Designing a minibinder against a CinA family protein

A surface rich in alanine and glycine gives a binder few large side chains to grip. Recognition must draw on backbone polar groups and modest nonpolar patches, and every polar group taken out of water needs a new partner. The site considered here, on a CinA family protein from Mycobacteriales, posed this problem across a strand and its neighbouring helices and loops.

Target sequence: MCSPVQLAEAIAELAGKTGRTVAVAESLTGGKIASYLAAAPSAGTWFRGAVVAYARDVKTSVLDVPDCPVVSETCARHMASNVGKLLGADMALGVTGEGGPEPQEDVPPGTVWFASSTPWGIFAELHDYDGDPGEIVDCAVVQGLRILIDKLKEDRDAQDDEERQG

Starting binder, 70 residues: SAGRIEIRMPPEREDELEEILEQLLDATVERNADGSYSAVTPDGRRFEVNAFPGHFGSNPYLLVTIEQVN

All structures and changes in binding described here were predicted by computation, and none was observed in an experiment. Each variant was made from the best design up to that point, the current lead, and compared with it. Substitutions were always in the binder, and target residues are identified as such.

1. Gly3 to Asn with Glu6 to His scored far below the starting design. Gly3 had only grazed the target, whereas Glu6, in the first strand, had paired its backbone with target Val52 and had both hydrogen-bonded to and rested against target Tyr54. The variant could not be placed reliably on the target, and the effects of the two substitutions could not be separated.

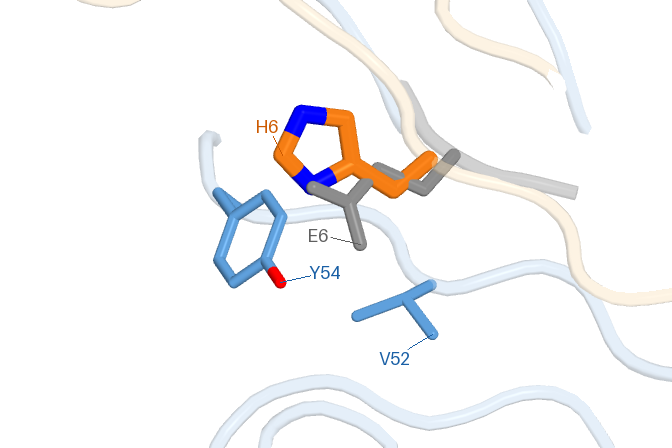
Glu6 to His, laid onto the earlier design's pose near target Val52 and Tyr54, with the old side chain gray, the new one orange and target residues blue. These views use one predicted model apiece and draw its polar contacts as dashes; the description keeps to bonds found in a majority of the models.

2. Arg8 to Tyr with Asn59 to Arg was predicted to destabilize the complex greatly. Arg8, in the first strand, had hydrogen-bonded to the backbone of target Gly30 and Gly31, and Asn59, in the fifth, to that of target Ala38 and Ala40. No dependable binding arrangement emerged, and either substitution could have been responsible. The starting design remained the current lead.

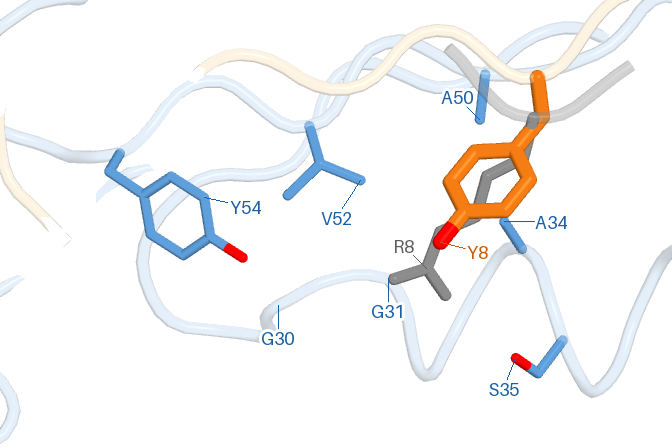
Arg8 to Tyr near target Gly30, Gly31, Ala50 and Val52.

3. With Arg4 to Gln and Arg8 to His, the modelled interface improved greatly. Position 4, in the first strand, met the target only lightly before and after. His8 kept the backbone pairing with target Ala50 and lay against target Ala34, although it gave up arginine's hydrogen bonds to target Gly30 and Gly31. These contacts did not readily explain so large a gain, and neither substitution could be credited alone. Both were carried forward.

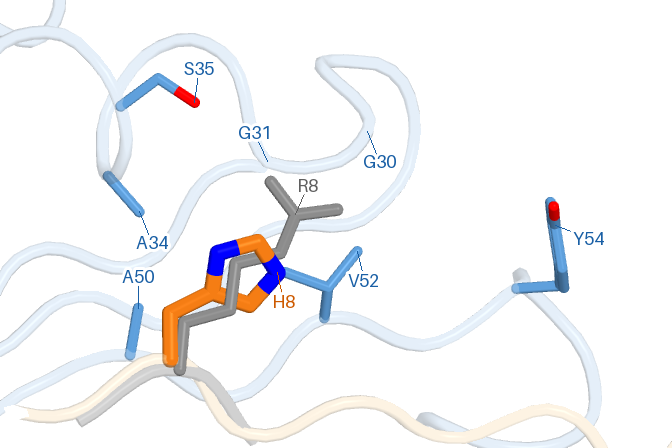
Arg8 to His near target Gly30, Gly31, Ala34 and Ala50.

4. Glu6 to Asp scored far below the current lead. In that lead, Glu6 paired with target Val52 through its backbone, but with aspartate the binder found no reliable placement. The substitution kept the charge and removed one methylene group. Aspartate's lower preference for strands may have contributed, though the contacts themselves offered no explanation.

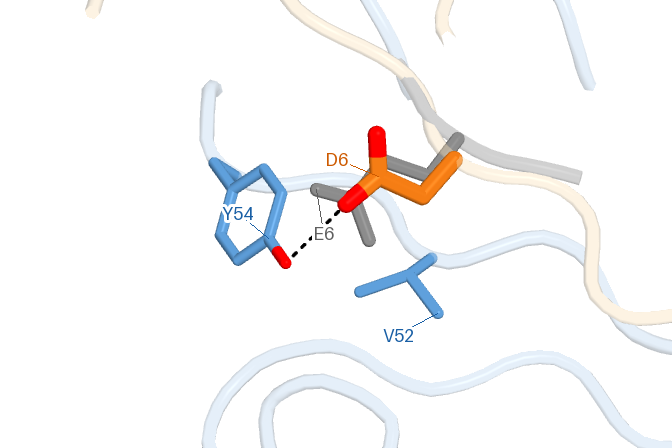
Glu6 to Asp beside target Val52 and Tyr54.

5. Tyr61 to Phe was predicted to stabilize the complex. Tyr61, in the fifth strand, had made no persistent contact, whereas Phe61 settled against target Ala38 and Phe47. Removing the hydroxyl probably let the ring occupy this nonpolar patch without the cost of burying a polar group. Elsewhere, binder Glu6 regained its hydrogen bond and packing with target Tyr54. This variant became the current lead.

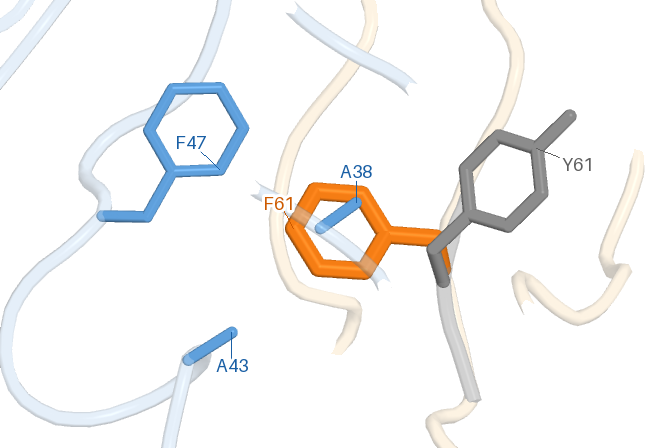
Tyr61 to Phe with target Ala38, Ala43 and Phe47.

6. Asn59 to Lys made the modelled interface deteriorate sharply. The short amide of Asn59 had hydrogen-bonded to the backbone of target Ala38 and Ala40, and without it no trustworthy complex was obtained. Lysine can also donate hydrogen bonds, but its charged tip lies farther out on a flexible chain, which probably suited this close approach poorly.

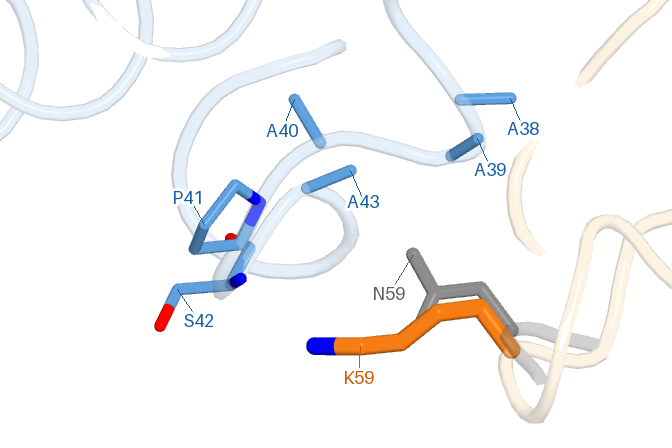
Asn59 to Lys beside target Ala38, Ala39 and Ala40.

7. Ile20 to Met was predicted to destabilize the complex severely. Ile20, on the first helix, had nestled against target Leu86 and Leu87, while the methionine variant had no well-defined position on the target. Since both residues are nonpolar and similar in size, the branched, less flexible shape of isoleucine seemed to matter.

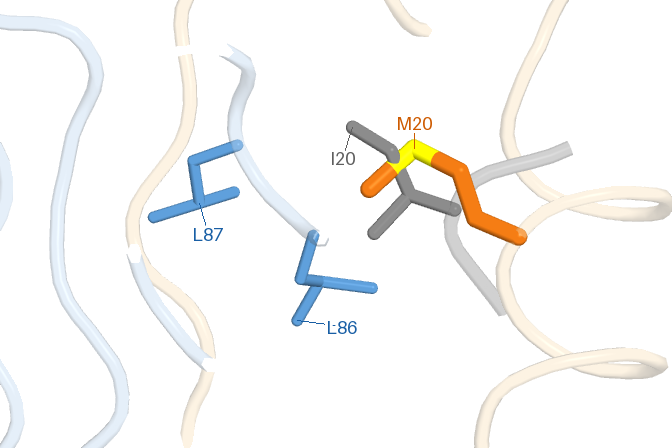
Ile20 to Met next to target Leu86 and Leu87.

8. Arg13 to Gln scored below the current lead. From its loop, Arg13 had hydrogen-bonded to the backbone of target Arg48 and Leu87, despite lying near the positive charge of that same target arginine. Gln13 still leaned on target Arg48 and removed the like-charge pairing, but it lost the hydrogen bonds. Those bonds were apparently worth more than the repulsion cost.

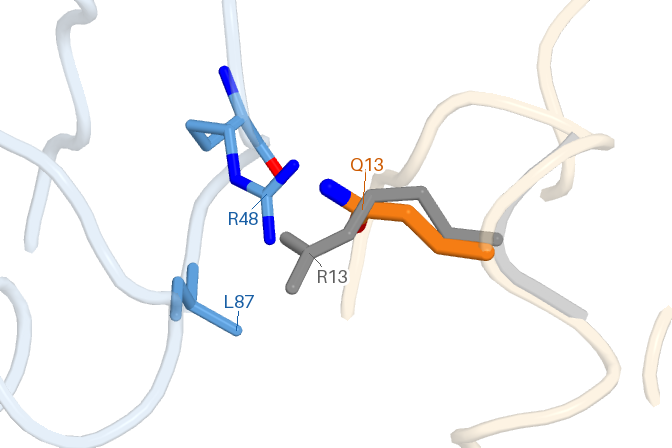
Arg13 to Gln with target Arg48 and Leu87.

9. When Arg13 to Gly was combined with Asn59 to Tyr, the modelled interface deteriorated greatly. Both original side chains had bonded to target backbone. Glycine left no side chain to reach target Arg48 and Leu87, and tyrosine put a bulky ring where a small amide had met target Ala38 and Ala40. Either change could plausibly have done harm, but the binder's placement was too uncertain to show new contacts.

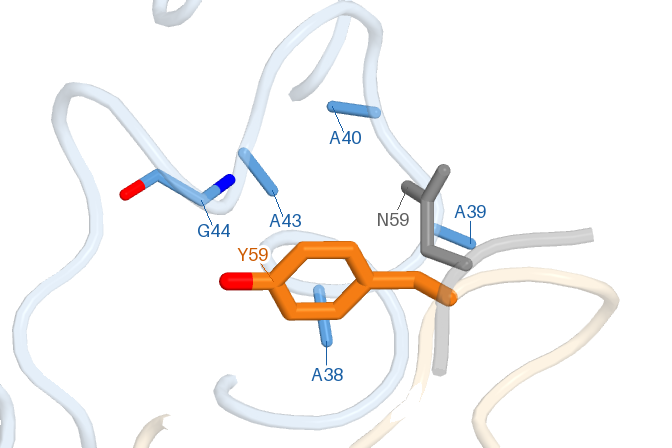
Asn59 to Tyr near target Ala38, Ala40, Ala43 and Gly44.

10. Pro10 to Trp with Leu24 to Phe scored far below the current lead. Locally, both larger residues added contacts. Trp10, in a loop, retained target Gly44, reached target Ala43 and hydrogen-bonded to the backbone of target Phe47. Phe24, on the first helix, touched target Val51 and Leu63 as well as target Val62 and Leu86. However, binder Arg13 lost its hydrogen bonds to the target backbone, and binder Ile20 parted from target Leu87. The added bulk may have shifted the binder away from interactions that mattered more.

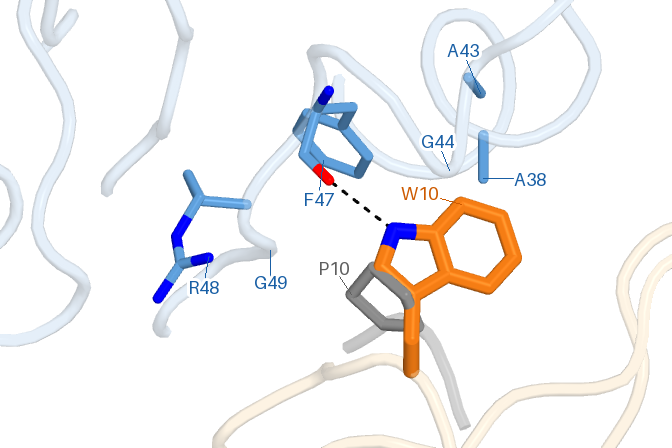
Pro10 to Trp among target Ala43, Gly44, Phe47 and Arg48.

11. His8 to Tyr improved the modelled interface. In the current lead, His8 had rested on target Val52. Tyr8 kept that contact and the backbone pairing with target Ala50, and also lay against target Ala34 and Ala50. The larger ring probably covered these small side chains more fully, and it was carried forward. In hindsight, this pointed to Asn59 to Arg as the likelier problem in variant 2, although the surrounding sequence differed.

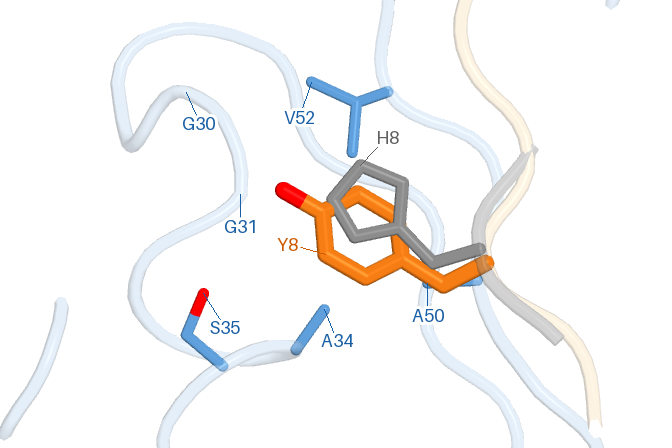
His8 to Tyr with target Gly31, Ala34, Ala50 and Val52.

12. Gln23 to Lys with Asn59 to Lys was predicted to destabilize the complex strongly. Gln23, on the first helix, had merely brushed target Leu86, while Asn59 had bonded to the backbone of target Ala38 and Ala40. No reliable binding geometry was found. Lys59 alone had behaved the same way in variant 6, so it probably sufficed here, leaving the effect of Lys23 unknown.

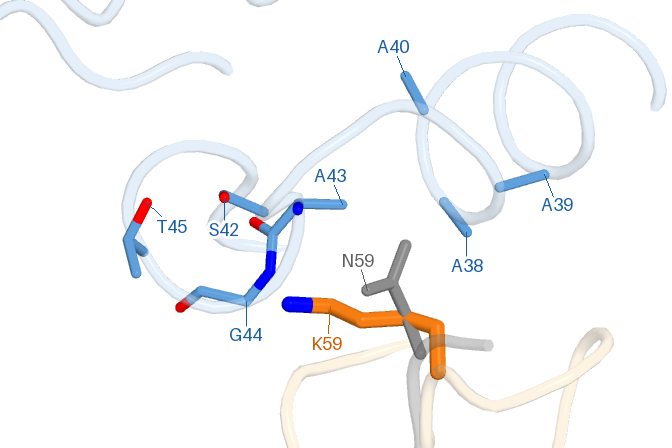
Asn59 to Lys, laid onto the earlier design's pose near target Ala38, Ala39 and Ala40.

13. Glu6 to Asp with Phe56 to Arg scored below the current lead. Phe56, in the fourth strand, had covered target Ser35, Ala38 and Ala39, and Arg56 retained only the alanines. Asp6 kept the backbone pairing with target Val52 and added a hydrogen bond and packing with target Tyr54, while binder Leu24 reached target Leu63. Losing the aromatic ring may have cost something, but Asp6 had already been unfavorable alone. The contacts did not explain why this pair held a defined position when variant 4 had not.

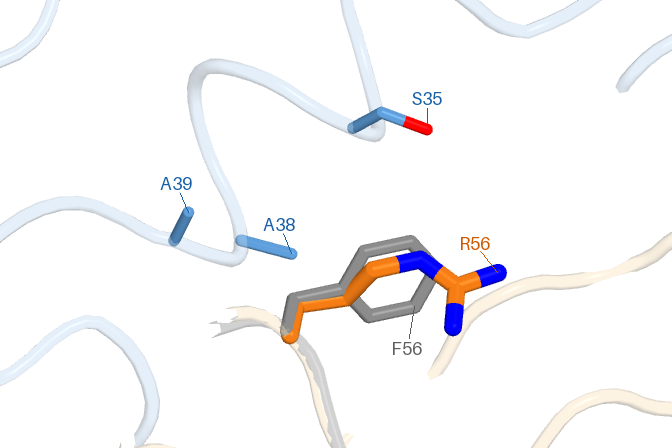
Phe56 to Arg beside target Ser35, Ala38 and Ala39.

14. With Arg13 to Glu, the modelled interface deteriorated sharply. Glu13 formed a salt bridge with target Arg48, but the hydrogen bonds to the backbone of target Arg48 and Leu87 disappeared, along with arginine's packing on them. Binder Ile20 also lost contact with target Leu87. A carboxylate cannot donate hydrogen bonds to backbone carbonyls, and, as in variant 8, arginine's reach as a donor appeared to outweigh the question of charge.

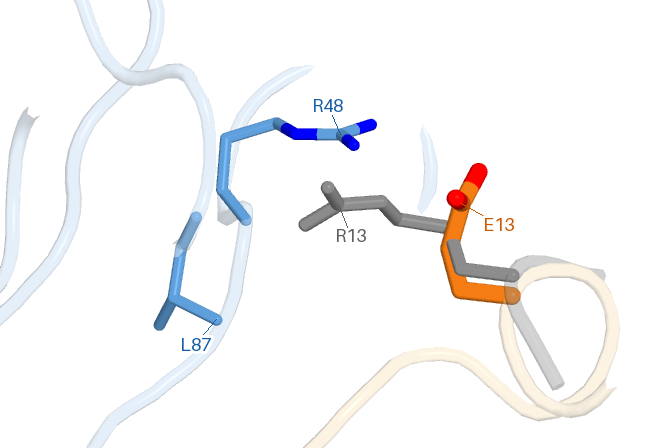
Arg13 to Glu with target Arg48 and Leu87.

15. Together, Ala2 to Asp, Ile5 to Val and Met9 to Leu were predicted to stabilize the complex. Position 2, in the opening loop, lost a backbone hydrogen bond to target Arg56. In the first strand, Val5 contacted target Val58 where Ile5 had met target Ser61, and position 9 stayed marginal. Elsewhere, binder Tyr8 gained a hydrogen bond to the backbone of target Gly31, the backbone of binder Gln23 bonded to target Ser61, and binder Leu24 reached target Thr60, although binder Arg13 stopped packing against target Leu87. A small resettling of the binder may have produced the gain, which could not be assigned to any one substitution. All three entered the current lead.

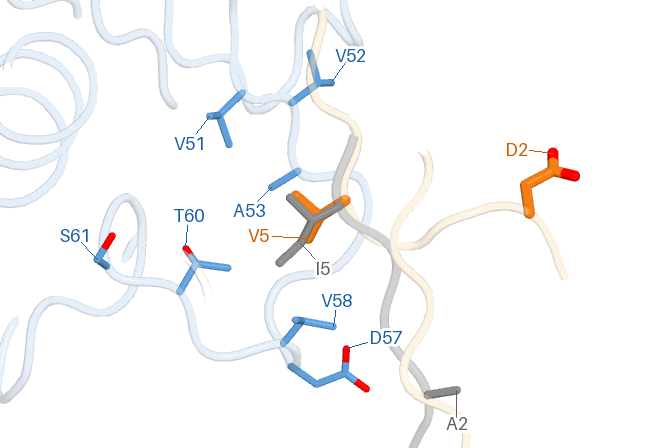
Ile5 to Val and Ala2 to Asp, with target Val52, Asp57, Val58 and Ser61.

16. The combination of Leu24 to Ile, Phe47 to Tyr and Asn59 to Ser scored far below the current lead. Ile24 kept target Val62 and Leu86 but lost target Val51 and Thr60 and the backbone bond with target Ser61. Binder Phe47, in the fourth strand, had rested on target Val58, whereas Tyr47 made no lasting contact. Ser59 bonded to the backbone of target Ala38 but no longer to target Ala40. The first strand also loosened, as binder Gln4 lost its hold on target Tyr54 and Val58 and binder Glu6 its packing on target Tyr54. With losses at every substituted position, none could be singled out.

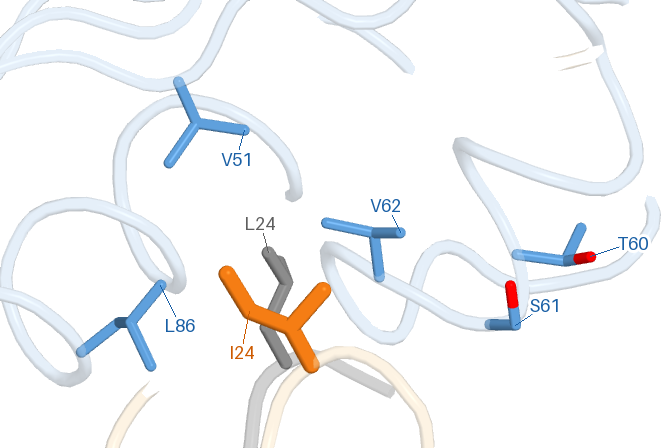
Leu24 to Ile among target Val51, Thr60, Ser61, Val62 and Leu86.

The best design overall was variant 15, which scored far above the start in predicted binding. Its net changes were Ala2 to Asp, Arg4 to Gln, Ile5 to Val, Arg8 to Tyr (by way of His), Met9 to Leu and Tyr61 to Phe.

Final binder: SDGQVEIYLPPEREDELEEILEQLLDATVERNADGSYSAVTPDGRRFEVNAFPGHFGSNPFLLVTIEQVN

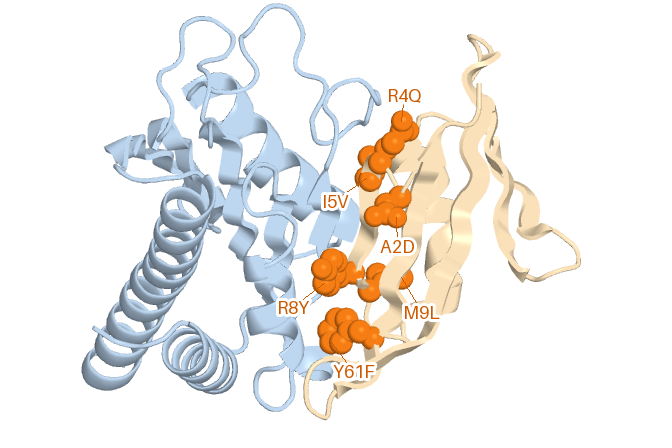
The whole final complex, with the target pale blue, the binder pale orange and the side chains that differ from the start as orange spheres.

The predictions favored a binder that satisfied the target's backbone. Binder positions 4, 6 and 8 paired as a strand with target Tyr54, Val52 and Ala50, with glutamate preferred to aspartate at 6 and tyrosine to histidine at 8. Side chains supplied further hydrogen bonds: a long arginine at 13 reached the backbone of target Arg48 and Leu87, and a compact asparagine at 59 reached that of target Ala38 and Ala40. Every variant that replaced either one scored below its lead.

Around these bonds, the predictions favored closely fitted nonpolar side chains, notably Ile20 against target Leu86 and Leu87, and Phe61 against target Ala38 and Phe47. Binder Leu24, Phe47 and Phe56 also appeared worth keeping, although they were changed only in combinations. The changes to avoid, by these predictions, were long or bulky residues at 59, methionine at 20, a ring hydroxyl at 61, and any extra bulk or salt bridge gained at the expense of the hydrogen bonds from binder Arg13.